# Nanobody design against an Actinokineospora DUF2007 domain-containing protein

Target sequence (possibly one domain of the protein): MTARVVLAEFGQADMHAVARLLRDSGIEVVFAGHGSPDQVVTIAIQEDADAIAVDEHVGMVTARLKEQNAADIEVYDYIDVLTWAAKAKVVTDLTVIVTLW

Starting nanobody (VHH): QVQLQESGGGLVQPGGSLRLSCAASGDIDSILVMGWYRQSPGKQRELVATIINNGYTFHVYSVKGRFTISRENAKNAWYLQMNSLKPEDTGVYYCHASWDIGVSSWGQGTQVTVSS

Folding the sequences together gives this model.
Amino acid sequence: MTARVVLAEFGQADMHAVARLLRDSGIEVVFAGHGSPDQVVTIAIQEDADAIAVDEHVGMVTARLKEQNAADIEVYDYIDVLTWAAKAKVVTDLTVIVTLW
Amino acid sequence: QVQLQESGGGLVQPGGSLRLSCAASGDIDSILVMGWYRQSPGKQRELVATIINNGYTFHVYSVKGRFTISRENAKNAWYLQMNSLKPEDTGVYYCHASWDIGVSSWGQGTQVTVSS
């Protein structure tokens, strides 16, 4: 089963480049664009996403997920999503990098 | 664990170039993500560029095409080549390294001043 991650770009980071990295690693990426934290959470719930990765506003996204009873969706900031992807590459492409760990 | 030290900052005219270096010591083989950040007076520290251990590089929009992050594994060093410098690039530049989720370290910073 392919993991699904919603990406959003609230600030200055090139999250399109992050999307490319994740897709090259076999992850299904939904790019939510420049929507508000509320819109991004709505998209993640509608898409049945495993995680949201954002360059800013992690706290707001996390709080909104809790309000919507969707706290099972993980939230990663910019450095954490890159670290996670880099860690998976070190282990191998066979590692399920978006199942929790 | 890992200690980081920046160098290469200085005073430069608009349009000029500088190359920043970040030297790492300690358990450097565990580093997964390297980054450069900058901080102008009275502002928060902001991302500039990152490189991950598989060689992928990332640059924020305001520096794309002008700055290039790179890594030299043999010397355990990272670089930020800064071309076409502008006064808005003035600030203290910090290197940053991450080796696990939520586990990272900062350098001490190096001053870059771009002034006519």

The site spanned two helical stretches of the target, M15 to L21 and Y78 to K87, and nearby loops. Target A17, L21, Y78 and L82 formed a largely hydrophobic patch under the binder's CDR2. CDR1 and CDR3 met the helix around target T83, while the framework reached target E9, Q12 and D14. Numbering is sequential along each chain and follows no antibody scheme.

All structures and outcomes here are model predictions, untested by experiment. Each design was made from the best one so far, the incumbent, and compared with it.

## The hydrophobic patch and the helix around target T83

F58W replaced a CDR2 phenylalanine that lay against target A17, V18, L21 and L82. Predicted affinity fell sharply. The tryptophan lost V18, and binder T50 and Y61 lost their hydrogen bonds to target Y78 and D14, respectively. The larger ring probably crowded the patch.

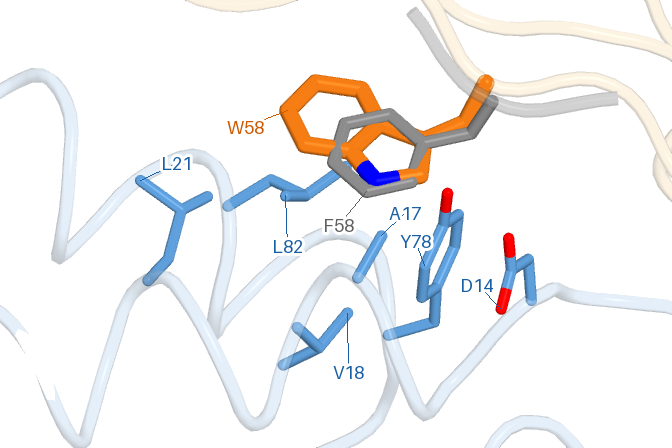
F58W, with the old side chain in gray, the new one in orange and target residues, including V18, L21 and L82, in blue. Here and below, any dashes link polar atoms that lie close in one sampled model; the description keeps to bonds found in a majority of the models.

W99Y changed a CDR3 residue that only grazed target T83. The design ranked about level, and the incumbent stayed. Tyrosine was just as peripheral, which may explain the indifference, although binder Y56 lost its hydrogen bond to target D24.

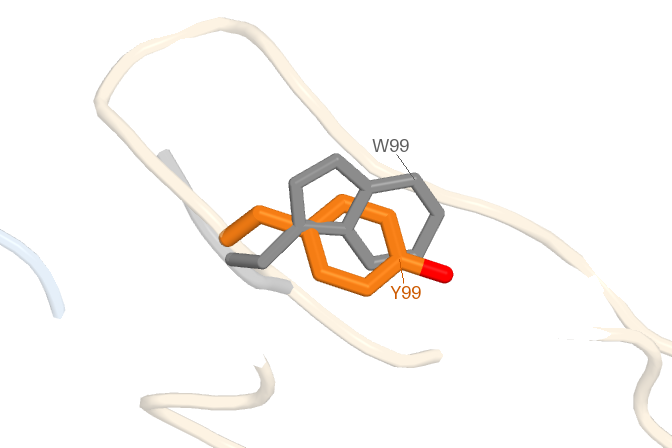
W99Y, with no target residue near enough to be drawn.

V33H, I101Y and S104G came together. V33 in CDR1 touched target L82 and T83; in CDR3, I101 touched target D80 and W84, and S104 had no lasting contact. This design outperformed the start in silico and became the incumbent. H33 added a hydrogen bond to target T83, Y101 extended its reach to target T83 and K87, and G104 stayed clear. These gains may have outweighed the hydrogen bonds lost by binder T50 and S98, but no single change can be credited.

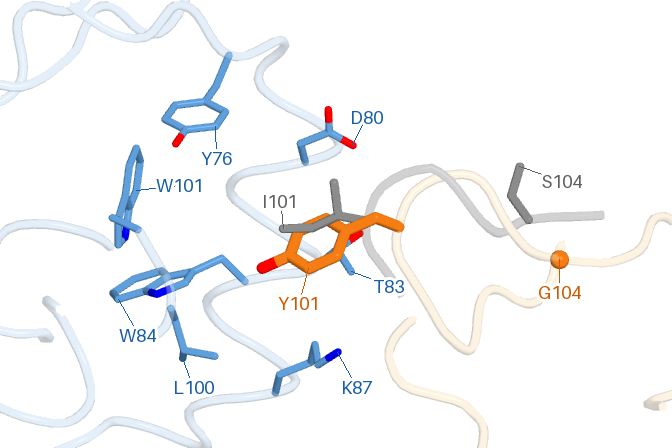
I101Y and S104G, with target D80, T83, W84 and K87.

## CDR2 and the helix end at target A86

T50S, N54G and Y56H altered CDR2, where T50 met target L82, N54 met target V90, and Y56 rested on target L21 and hydrogen-bonded to D24. The design ranked far lower. S50 scarcely reached L82, G54 made no stable contact, H56 kept only L21, and binder H33 let go of target T83. Shrinking three side chains at once probably left the interface underfilled.

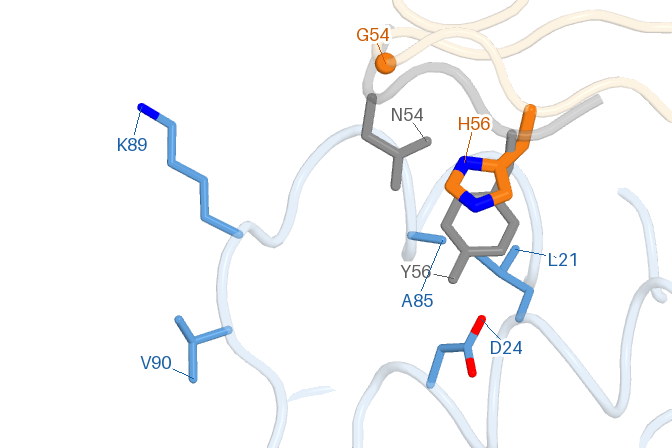
Y56H and N54G, with target L21, D24 and V90.

F58W was next paired with S98Y in CDR3. F58 now lay against target A13, D14, A17, V18 and Y78, while S98 brushed target T83. The pair was predicted to destabilize the complex greatly. W58 hydrogen-bonded to the D14 backbone and Y98 reached target I79, but W58 lost A17 and V18, and binder H33 and T50 left target L82. Excess bulk was again a plausible cause.

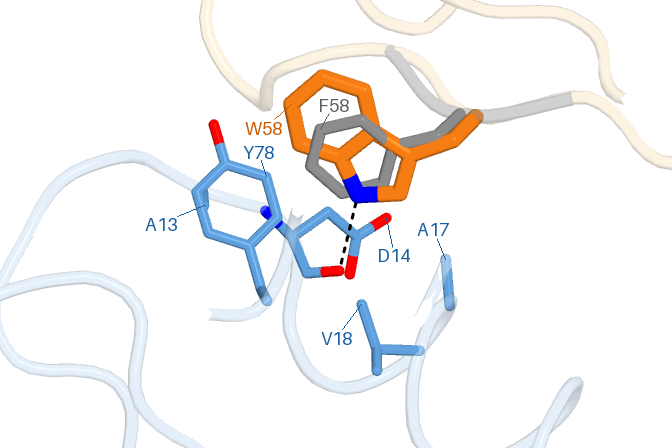
F58W, with target A13, D14, A17, V18 and Y78.

N53S and F58Y changed that same phenylalanine and a CDR2 asparagine hydrogen-bonded to the backbone of target A86. The design underperformed badly in silico. S53 lost that bond, while Y58 gained one to the target D14 backbone but gave up target A13 and V18. Either change could have been responsible.

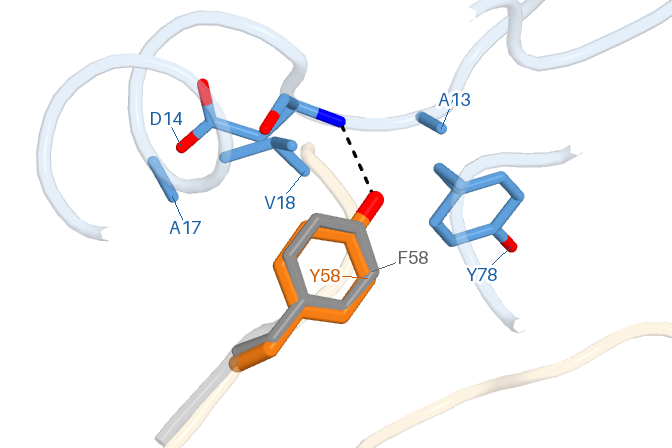
F58Y, with target D14, A17 and Y78.

N53D altered the asparagine at target A86 on its own. Predicted affinity fell. Aspartate left A86 and only skimmed target K89. It resembles asparagine in size, but its charged side chain cannot donate a hydrogen bond, which suggests that the backbone bond mattered.

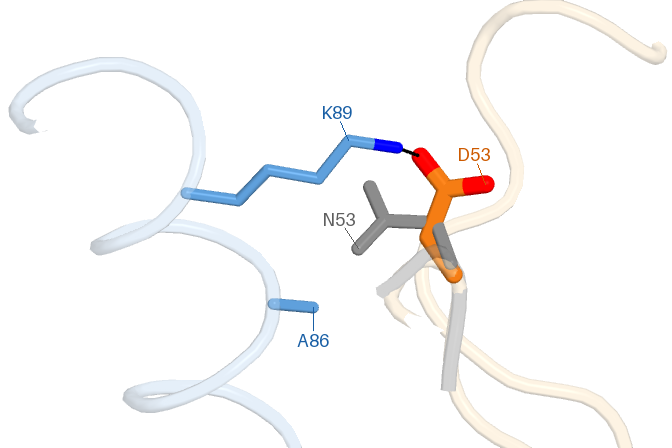
N53D, with target A86 and K89.

## CDR1 and CDR3 along target D80 to K87

H33Y and D100E changed the histidine on target L82 and T83 and the CDR3 aspartate that formed a salt bridge with target K87. They were expected to reduce affinity substantially. E100 kept the bridge, but Y33 lost L82 and the hydrogen bond to T83, and binder Y101 lost target W84. Tyrosine may have been too large here, though the longer acid could also have shifted CDR3.

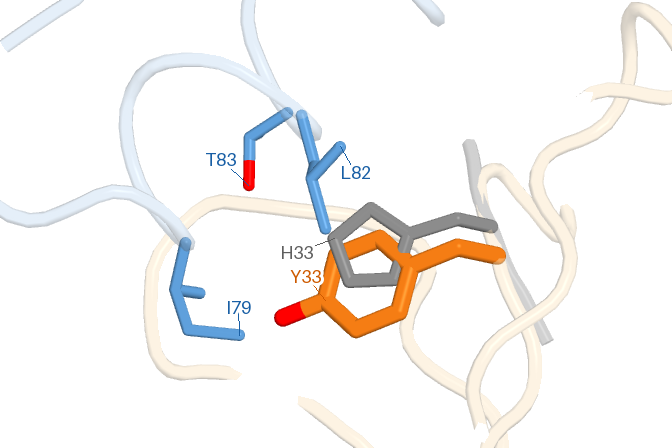
H33Y, with target I79, L82 and T83.

Y101F removed the hydroxyl from the ring lying across target D80, T83, W84 and K87. Predicted affinity was essentially unchanged, and tyrosine was retained. Phenylalanine kept those contacts and added target L100, so the hydroxyl appeared dispensable.

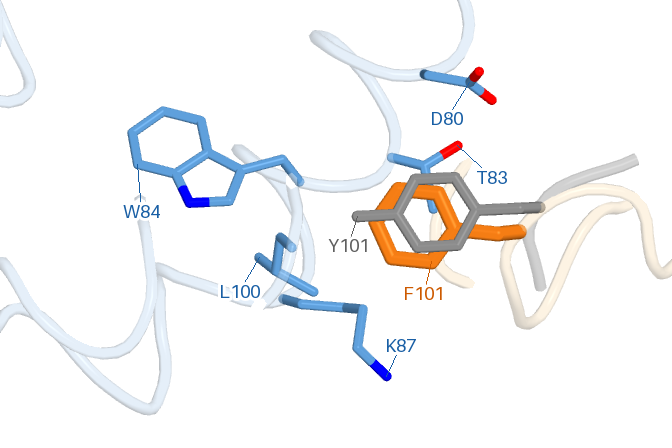
Y101F, with target D80, T83, W84, K87 and L100.

H59R, Y101M and G102T replaced that ring, a CDR2 histidine at the fringe of target D14, and a CDR3 glycine with no persistent contact. The design ranked much lower. R59 and T102 gained nothing, M101 lost target W84 and K87, and binder H33 lost target L82. Flexible methionine probably covered the helix less well, although replacing glycine may also have strained the loop.

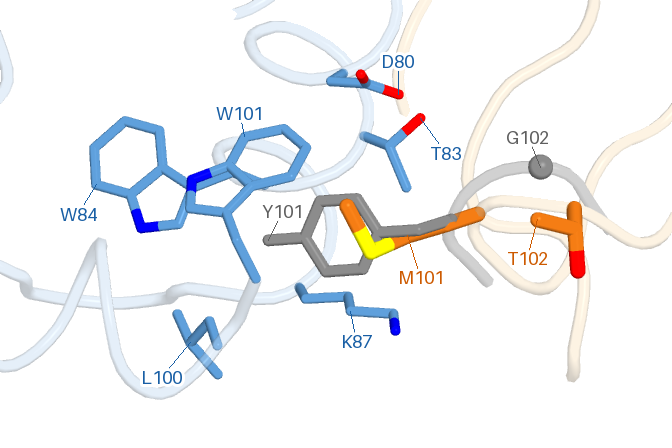
Y101M and G102T, with target D80, T83, W84 and K87.

## The flanks of the site, near target L21 and W84

I52L and Y56F changed two CDR2 residues touching target L21; I52 also met target L82, and Y56 bonded to target D24. The pair was predicted to stabilize the complex and was carried forward. L52 moved to target A85 and A86, while F56 lay on target A17 and L21 without the D24 bond. A better nonpolar fit is possible, but several contacts with L82 disappeared, so the contacts did not clearly explain the gain.

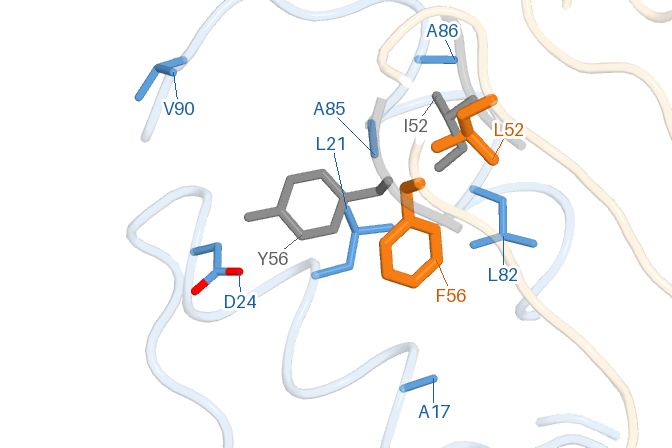
Y56F and I52L, with target A17, L21, A85 and A86.

N54S and F56I replaced an asparagine now just brushing target A85 and the ring on target A17 and L21. The design underperformed the incumbent in silico. S54 had no steady partner and I56 hardly reached L21, although binder F58 picked up target A17 and L82. The shorter, branched isoleucine probably could not span the patch.

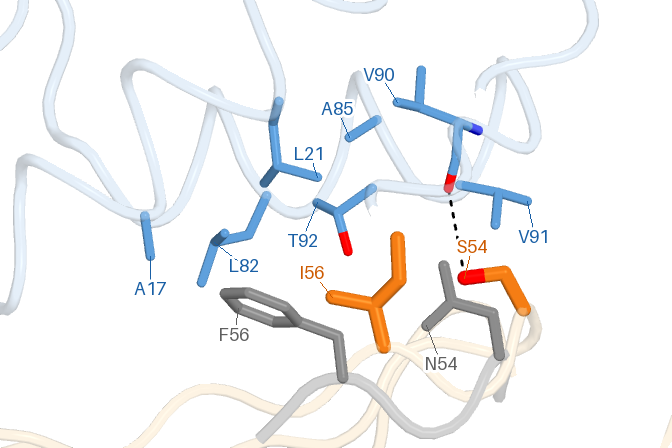
F56I and N54S, with target A17, L21 and A85.

Y101N put a small polar residue in place of the ring on target D80, T83, W84 and K87. Predicted affinity dropped steeply. Asparagine held none of those contacts. Given the tolerance for phenylalanine, this pointed to the ring's broad surface as the useful feature.

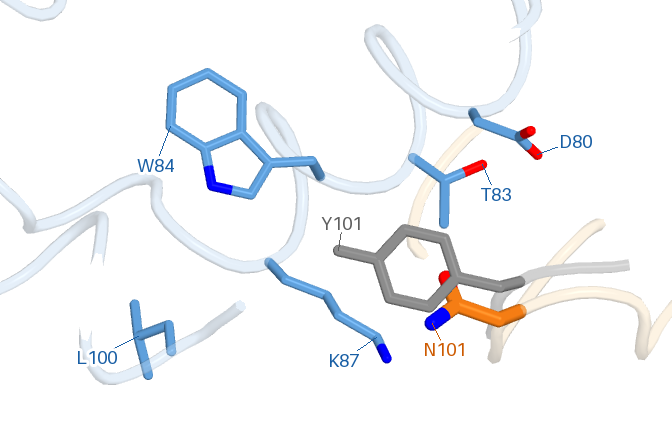
Y101N, with target D80, T83, W84 and K87.

F56L, S98A and Y101F changed, respectively, the ring on target A17 and L21, the serine grazing target T83 and the ring beside target W84. The design ranked far lower. L56 lost A17, while A98 and F101 behaved like their predecessors. Binder N53 also lost packing against target A86, and binder F58 shifted off target A13 and D14. Since Y101F had been neutral earlier, suspicion fell on the other two changes.

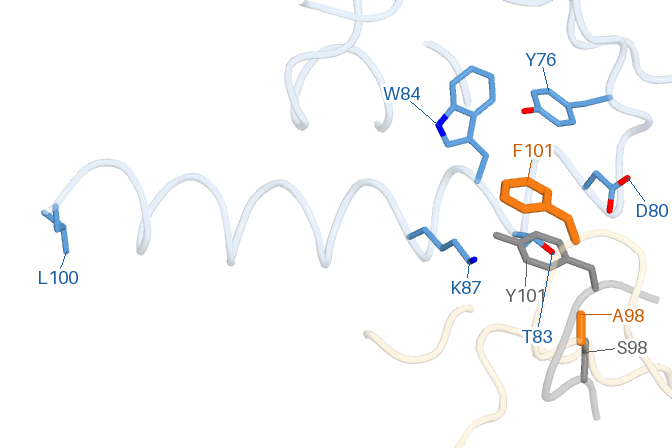
Y101F and S98A, with target D80, T83, W84 and K87.

## CDR2 between target D14 and V90

F58Y and Y101I were combined. F58 touched target A13, D14, V18 and Y78, and Y101 still covered target D80, T83, W84 and K87. The changes were expected to reduce affinity sharply. Y58 lost V18 but gained target A17, L82 and a hydrogen bond to the D14 backbone, while I101 traded K87 for target W101. The contacts alone did not explain the drop, though both changes resembled earlier unfavorable ones.

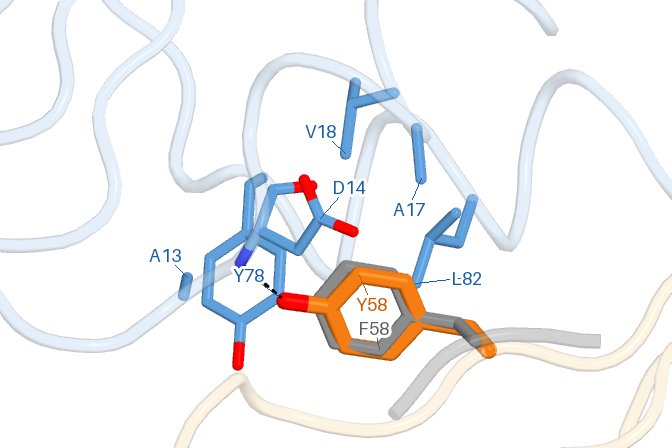
F58Y, with target A13, D14, A17, Y78 and L82.

F58L put a smaller side chain in place of the ring on target A13, D14, V18 and Y78. Predicted affinity rose, and the design became the incumbent. Leucine kept only D14 and Y78, but binder F56 reached target L82, and framework V60 and S62 engaged target Q12, the latter through a backbone hydrogen bond. Less bulk may have let these neighbors settle closer.

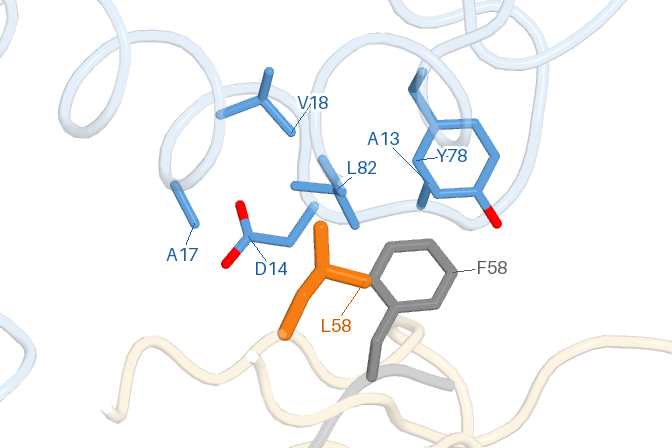
F58L, with target A13, D14, V18 and Y78.

L32V, N53M and N54E changed a CDR1 leucine on target A86 and K87, along with two asparagines then hydrogen-bonded to the target backbone at A86 and V90. The design ranked lower. V32 kept its contacts, M53 had no lasting one, and E54 lay against target K89. Losing the backbone bonds was the likely cost.

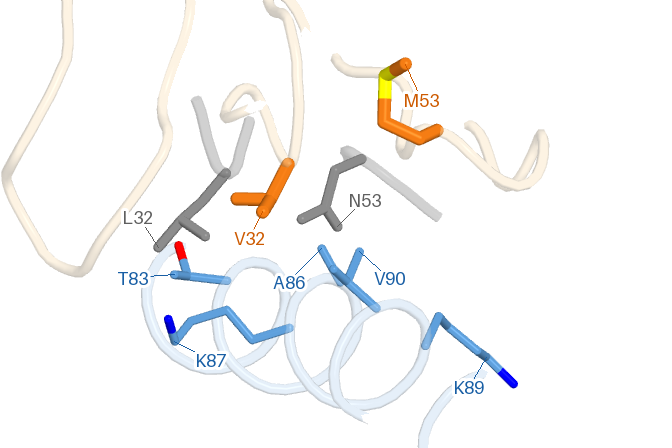
L32V and N53M, with target A86, K87, K89 and V90.

## The whole interface

The best design carried V33H, I52L, Y56F, F58L, I101Y and S104G, and it ranked far higher than the start.

Its sequence: QVQLQESGGGLVQPGGSLRLSCAASGDIDSILHMGWYRQSPGKQRELVATILNNGFTLHVYSVKGRFTISRENAKNAWYLQMNSLKPEDTGVYYCHASWDYGVGSWGQGTQVTVSS

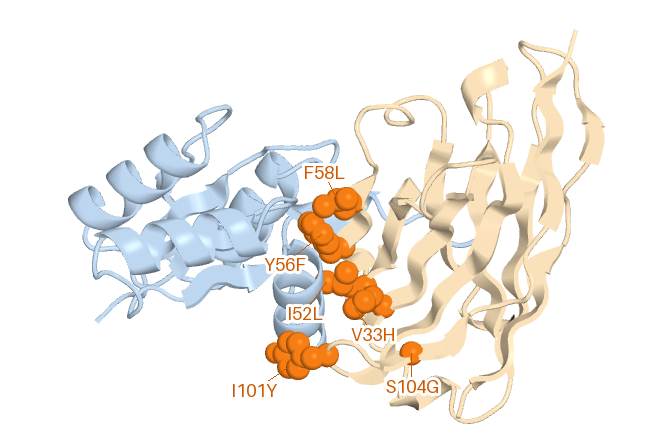
The final complex, with the target in pale blue, the binder in pale orange and the side chains that differ from the start as orange spheres.

The predictions favored an aromatic ring at binder position 101, either tyrosine or phenylalanine, across target D80 to K87. On and beside the hydrophobic patch they favored leucine at binder position 58, plus L52 and F56, which were introduced only as a pair. The preferred polar residues were binder H33, bonding to target T83, and N53 and N54, bonding to the target backbone; of these, only N53 was tested alone. Binder Y61's hydrogen bonds and the salt bridges from binder K64 to target D14 and binder D100 to target K87 completed the modelled interface, though their contributions were not isolated.

The predictions argued against tryptophan at binder position 58, aspartate at 53 and asparagine at 101. On the weaker evidence of combined changes, they also disfavored tyrosine at 33 or 58, aliphatic residues at 101 and smaller side chains at 56.